# Substitutions in a minibinder against a Nudix hydrolase domain

The target was a Nudix hydrolase domain-containing protein from Hyphomicrobiales. Its site combined a partly hydrophobic sheet surface, an exposed strand edge and the surrounding loops.

Target sequence: MSMPRLASSAIVERAGRYLLVRRGNPPAADLFAFPGGRAEPGETPEETALRELFEETGIVGRNPRLFETVELLPEAGVTGSHFLLSVFQVEAEGTDEAEARSDALEAGWFLPEEVLGLPIPESVRDCILRLSSKTTIGGEA

Starting binder, 77 residues: QRRGALTPEDQRRIREELARQIAAKEAELERLRAAAERDQAAIERVENEITDLEYIFVQFALAGRADGYRVRRRPLQ

Predicted starting complex, target first:
């Protein structure tokens, strides 16, 4: 059986704000995304999410809860890698502050509407819209 | 200029750029591994760079489907 390449991401929400990191390196310089990365040998998906969160932001996470998995399978005859991304909701432990670490240039807490205005992959936009849709904007009134 | 939301065309351009960069770094890795005197530190750096690019690539594959991939999303299992 071939094994997928494993990756995890951490969705951290606090007081209505979501934690994102900005990449500092080309390509995709200035792109914002959830903290995350590829698993190291022997890591569970949960361990990967918590490690990457800490490495990239200094935030200690706890109680990872699986939000979804996303599997990327190359079609027959296509050269490419099989990926399995595990997306977790993670609780921040301790302080609200985040510091960019490792390869990140910036880390911060953003309201949903702020996130939607940032240069983000569509997958991040989709997650934010789904997570924040439970709060009906009181708008039309 | 301003940092702003990515248009669908921006998403496509970035996805294509990520694919090109991954391919270029894989070619570099092949050259490093084939060299008569191996530079192990460079090999590890390039391997790590590929790993970082792959993480971001997966984020864009969710948004627009990479050519040649099937994408399956599964809520909490």

In the starting model, the binder's second helix lay against target G36, G37, F83 and L85, while its strand paired with the target backbone from T69 to L73. Its N-terminal loop and first helix reached target P27 and the stretch from G117 to E122.

All structures and outcomes here came from computational prediction, with nothing measured in an assay. Each mutant was built on and compared with the reference, the best design up to that point. Residues belong to the binder unless marked as the target's.

## A5L/F60M/G68S

A5L/F60M/G68S was predicted to be a neutral change. M60 kept the phenylalanine's contacts with target L31 and P121, suggesting that a flexible hydrophobic side chain could serve there. S68 retained the backbone hydrogen bond with target E75 and reached target V78, while L5 lost the backbone bond with target G117. The starting design remained the reference.

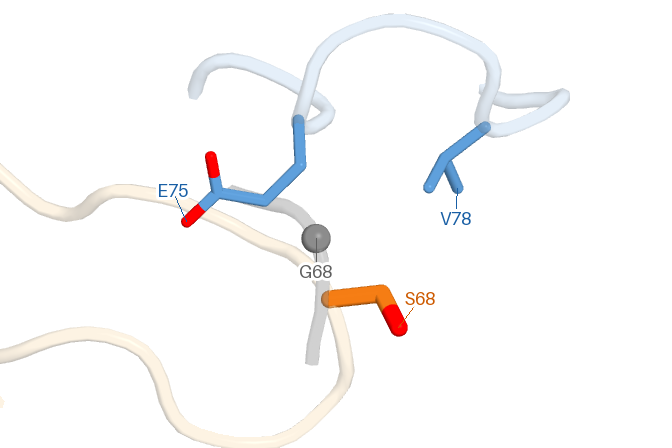
G68S is shown near target E75 and V78, with the old side chain gray, the new one orange and target residues blue. Throughout, dashed lines are the polar contacts of just the one model drawn; only those that persist from model to model count as bonds in the text.

## L6I/R70E

With L6I/R70E, predicted binding stayed put. I6 still touched target P119 but no longer I120. E70 preserved the backbone hydrogen bond with target L73, an interaction that needs no particular side chain, which may explain why the charge reversal was tolerated.

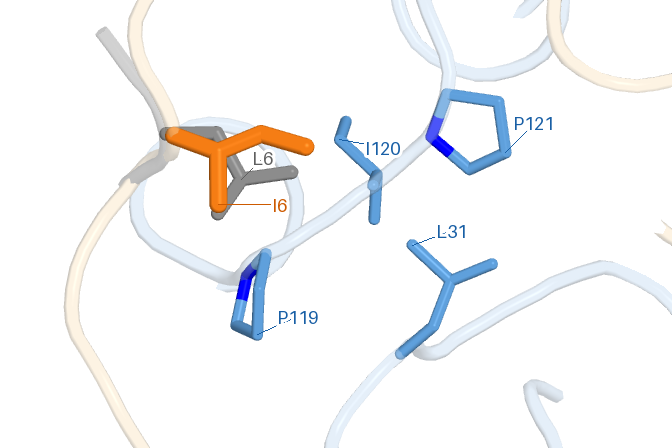
L6I is shown with target L31, P119, I120 and P121.

## G4R/A5R

The G4R/A5R mutant was modelled to bind about as tightly as the reference. R4 only grazed the target, as the glycine had. Binder R5 added contact with target L116, but lost the backbone bond with target G117 and sat near the like charge of target R125.

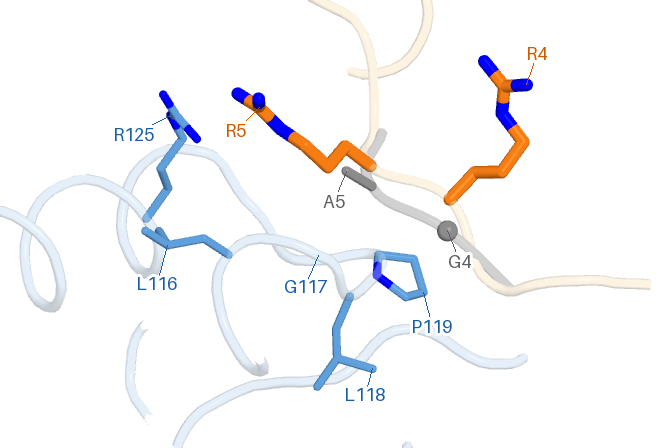
G4R and A5R are shown with target L116 through P119 and R125.

## E54L/R65G

E54L/R65G gave a large gain in predicted affinity. On the second helix, E54 had formed salt bridges with target R5 and R38 while lying against target F83. Leucine gave up both bridges and kept the aromatic contact. Elsewhere, E26 gained contacts with target G80 and S81, and L6 reached target L31.

A plausible reading was that leucine suited the phenylalanine's surroundings better than a carboxylate, whose loss of water can cost more than its salt bridges repay. Loop position 65 had no stable target contact before or after, but an effect of glycine on the loop's shape could not be excluded. Both substitutions were carried forward in the new reference.

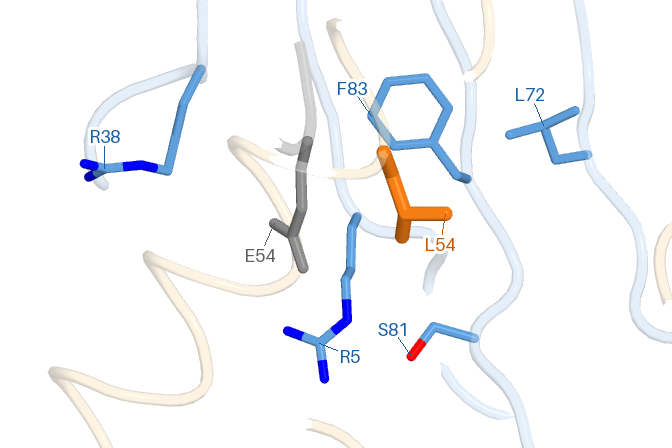
E54L is shown with target R5, R38, L72, S81 and F83.

## L6K/R72E

With L6K/R72E installed, the binder was predicted to be far inferior. L6 had rested against target L31 and P119, whereas lysine only brushed the proline. On the strand, E72 kept its backbone bond with target E71 but replaced a salt bridge with neighbouring negative charges. Either lost hydrophobic contact or repulsion could have contributed, and the pair was dropped.

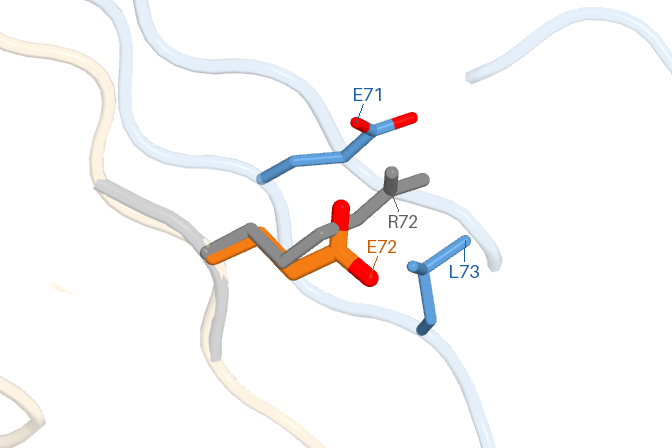
R72E is shown beside target E71 and L73.

## L53E/R72M

L53E/R72M was computed to be a neutral change. E53, on the second helix, lost the leucine's contact with target P27. M72 gave up the salt bridge with target E71 but kept the backbone bond and the contacts with target E71 and L73. Neither lost interaction appeared essential.

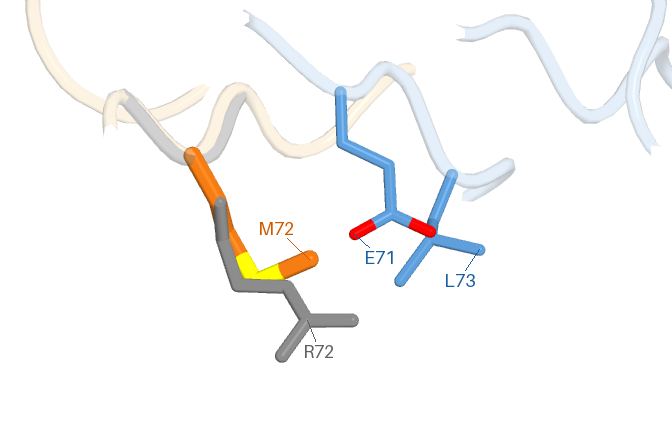
R72M is shown beside target E71 and L73.

## I50D/R70V

Predicted binding fell sharply with I50D/R70V. D50 added a salt bridge to target R5, which the isoleucine had simply touched. V70 kept the backbone bond with target L73 but lost the packing against it, and L53 and I56 lost contact with target P27. Aspartate's poor helix propensity or its desolvation may have outweighed the new bridge, although the two substitutions were not separated.

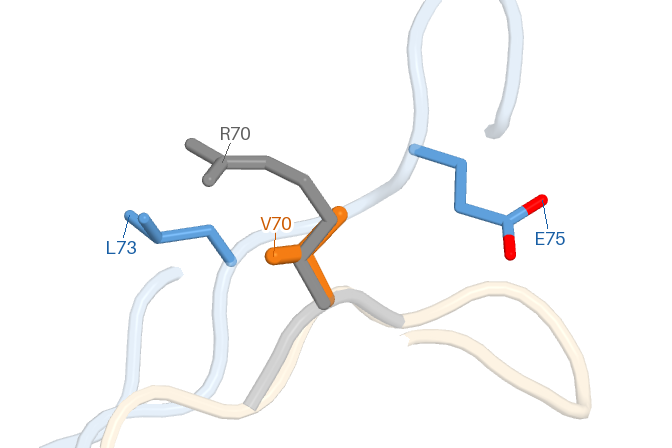
R70V is shown with target L73 and E75.

## E47R/Y55T/V71H

The E47R/Y55T/V71H mutant was expected to bind far less tightly than the reference. From the second helix, Y55 had covered target A7, G36, G37, F83 and L85, of which threonine reached only A7. R47 brought a positive charge near target R5, while H71 stayed as marginal to the interface as the valine. The lost ring was the most visible change, but that did not establish it as the cause.

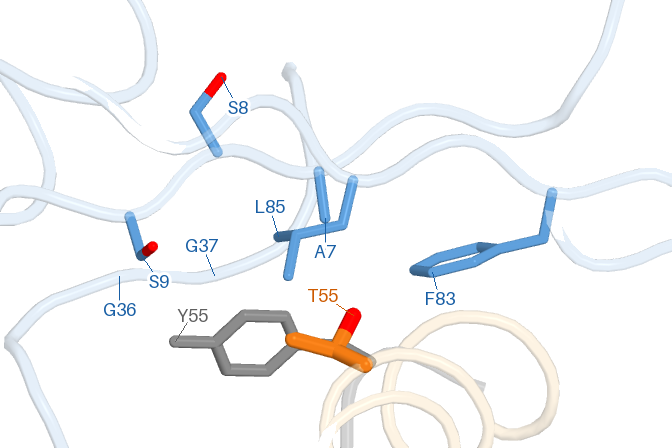
Y55T is shown with target residues including A7, G36, G37, F83 and L85.

## L18Q/F60L/Q77L

L18Q/F60L/Q77L produced a large loss in computed affinity. L60 kept contact with target P121 but not target L31, which both phenylalanine and methionine had reached. Q18 still touched target P27, although L53 and I56 no longer did. Terminal L77 stayed against target F67 but lost a hydrogen bond to target K134. Looser packing around target P27 and L31 was one possible explanation.

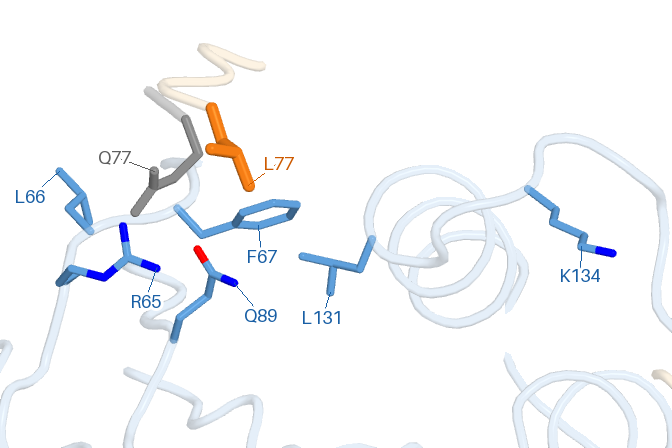
Q77L is shown with target residues including L66, F67 and K134.

## I50L/Y55T/Q77R

With I50L/Y55T/Q77R in place, the binder was predicted to be equivalent to the reference. L50 preserved the contact with target R5, and R77 lost the glutamine's hold on target F67 and K134. T55 again touched only target A7. Unless its companions compensated, losing the tyrosine ring was tolerable, which shifted suspicion for the earlier loss toward E47R, V71H or that particular combination.

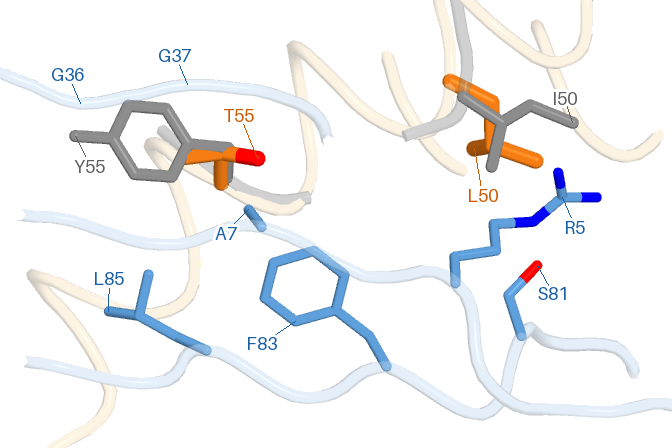
Y55T and I50L are shown with target residues including R5, A7, F83 and L85.

## Q11V/V71L

Q11V/V71L registered as neutral in the prediction. V11, on the first helix, lost the glutamine's contacts with target P121 and E122, including a hydrogen bond. The longer L71 settled against target V70 and L72. These effects may have cancelled, or both may have been small.

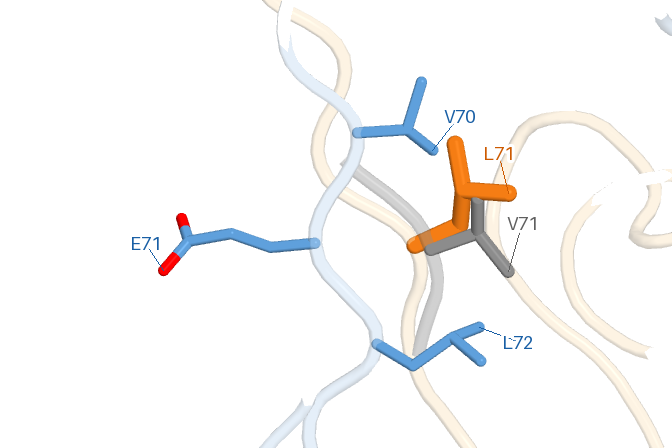
V71L is shown with target V70, E71 and L72.

## L18E/F60L

Modelled binding dropped steeply with L18E/F60L. E18 lost the leucine's contact with target P27, whose nonpolar ring offers little to a carboxylate, and L60 again failed to reach target L31. Both mutants pairing F60L with a polar residue at 18 had now fared badly. This suggested that at least one of these hydrophobic positions mattered, without showing which.

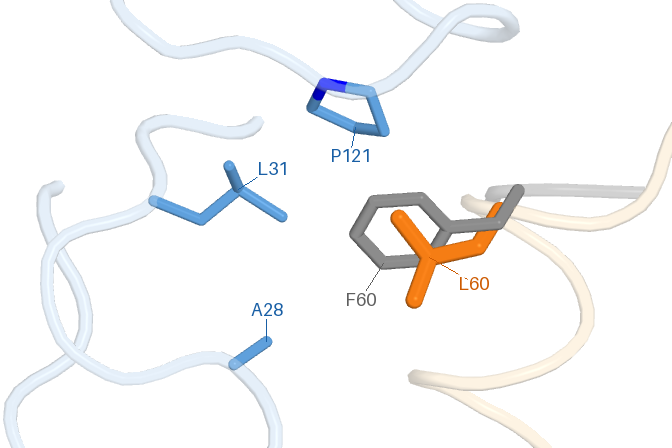
F60L is shown with target A28, L31 and P121.

## A5S/F57M

The A5S/F57M mutant was predicted to bind about as tightly as the reference. S5 formed a hydrogen bond to the backbone of target L116, where alanine had made only glancing contact. On the second helix, M57 largely lost the phenylalanine's contact with target L72. Neither substitution was kept.

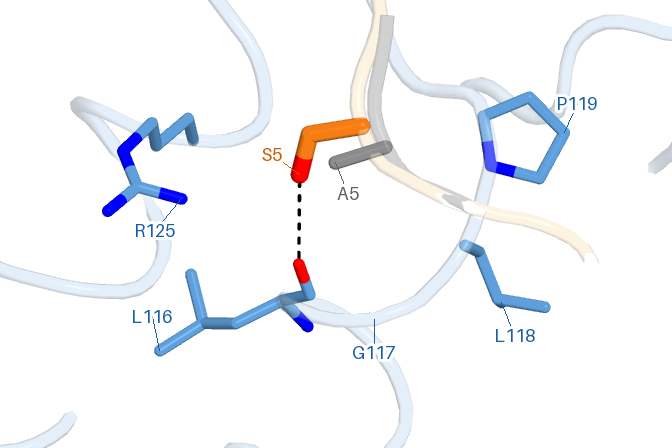
A5S is shown with target L116 through P119 and R125.

## Q59M/Y69E/V71K

Q59M/Y69E/V71K brought a large loss in predicted affinity. M59 added contacts with target A33 and V124, and K71 reached target V70. However, Y69 had lain across target L72, L73 and P74, whereas E69 touched only target V70, and neighbouring G68 lost its backbone bond with target E75. Replacing the ring with a charge may have loosened the start of the strand, though no substitution was isolated.

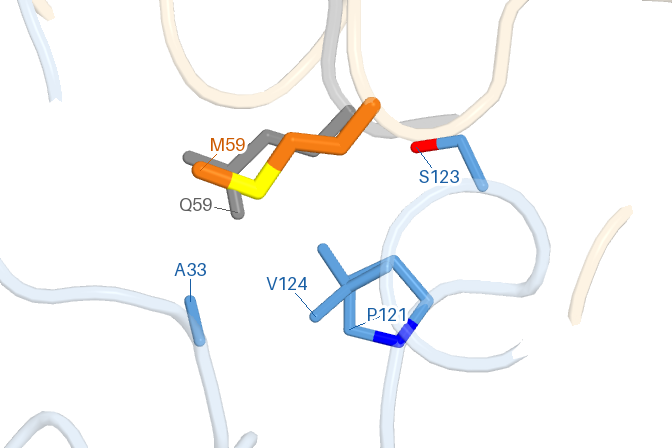
Q59M is shown with target A33, P121, S123 and V124.

## R38P/L62P/P75R

With R38P/L62P/P75R installed, the binder was predicted to be superior. At the end of the strand, P75 had scarcely met the target. R75 lay against target E68 and R130, forming a salt bridge with the former despite the latter's like charge. Farther away, R2 gained a salt bridge with target E106.

Neither new loop proline made stable target contact, and P62 gave up the leucine's contact with target E122. The gain could have come from the arginine, from removing a strand proline or from stiffer loops. All three substitutions were carried forward in the new reference.

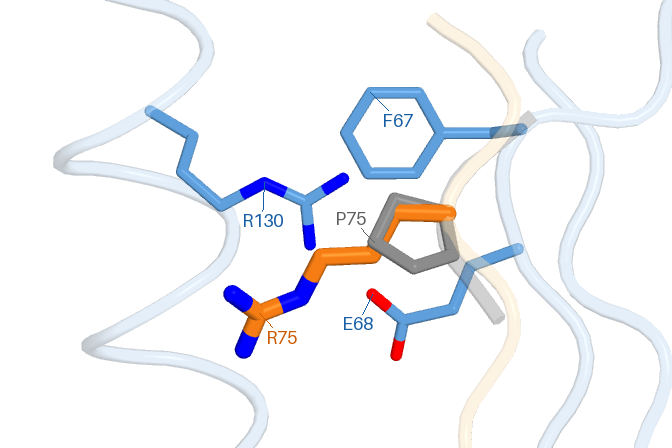
P75R is shown with target F67, E68 and R130.

## Q11N/Y55F

Q11N/Y55F was modelled as a neutral change. The shorter N11 lost the hydrogen bonds to the backbone of target I120 and E122. F55 kept the tyrosine's contacts with target A7, G36, G37 and L85, losing only target F83. Neither those bonds nor the tyrosine hydroxyl seemed necessary.

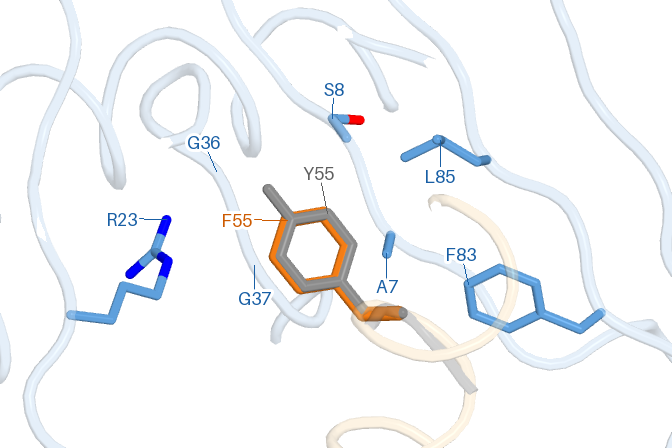
Y55F is shown with target residues including A7, G36, G37, F83 and L85.

## F57Y/R72E

Predicted binding held steady with F57Y/R72E. Y57 touched target L72 as the phenylalanine had. E72 again traded the salt bridge with target E71 for like-charge proximity while keeping the backbone bond. Its tolerance here pointed to L6K as the likelier cause of the L6K/R72E loss, although the reference had since changed.

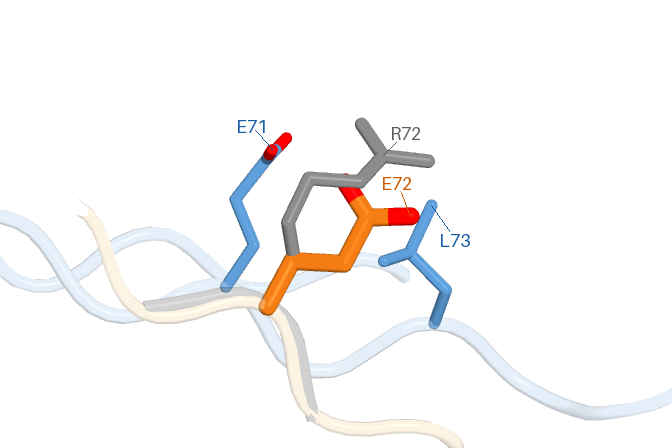
R72E is shown with target E71 and L73.

## R3K/Y55F

The R3K/Y55F mutant was expected to bind about as tightly as the reference. In the N-terminal loop, K3 only skimmed target P119, against which the arginine had rested. F55 again kept every tyrosine contact except target F83, supporting the inference that the hydroxyl was dispensable. The reference was unchanged.

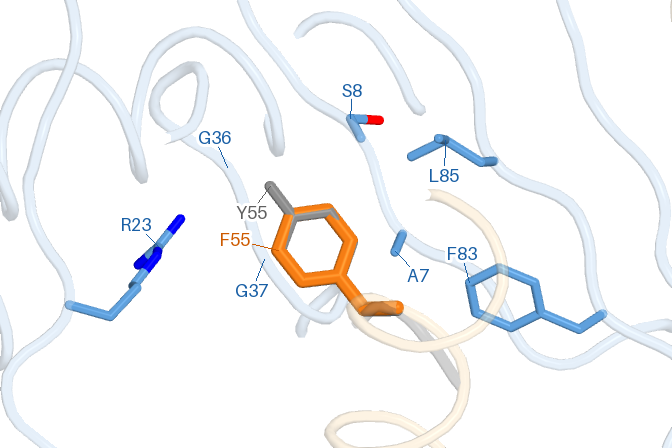
Y55F is shown among target residues including A7, R23, F83 and L85.

## The resulting design

The best design was E54L/R65G/R38P/L62P/P75R. It was predicted to bind far better than the start, and its interface was modelled with confidence.

Final binder: QRRGALTPEDQRRIREELARQIAAKEAELERLRAAAEPDQAAIERVENEITDLLYIFVQFAPAGGADGYRVRRRRLQ

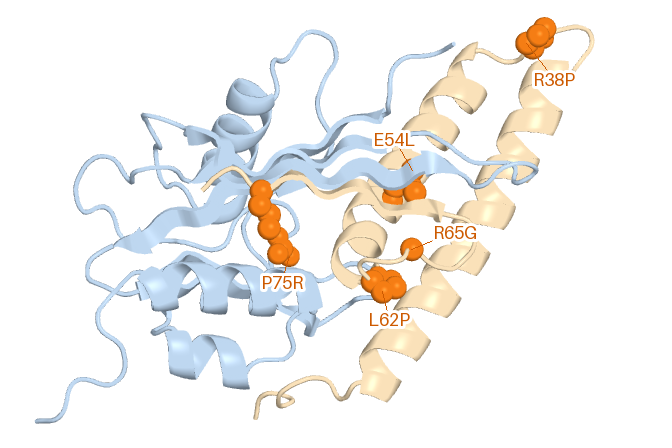
The final complex is shown with the target pale blue, the binder pale orange and the side chains that differ from the start as orange spheres.

## What the predictions favored

The predictions favored a largely nonpolar face on the second helix, with L54, Y55 and V58 against the target surface around F83 and L85. Leucine at 54, introduced with R65G, was preferred to a salt-bridging glutamate. Position 55 accepted phenylalanine and, in one of two combinations, threonine. Against the target loops bearing P27, L31, P119 and P121, the favored side chains were also hydrophobic: leucine or isoleucine at 6, leucine at 18, and phenylalanine or methionine at 60.

Along the strand, the favored designs kept backbone pairing and tyrosine at 69, and the best placed arginine at 75 beside target E68, together with loop prolines at 38 and 62. Positions 5, 11 and 57 were permissive, and the salt bridge from 72 was dispensable.

The predictions argued mainly against charged or polar residues at hydrophobic positions 6, 18, 50 and 69. F60L, E47R, R70V, V71H, V71K, Q59M and Q77L also appeared only in mutants with large predicted losses. Every mutant combined substitutions, so each single-position preference remained an inference.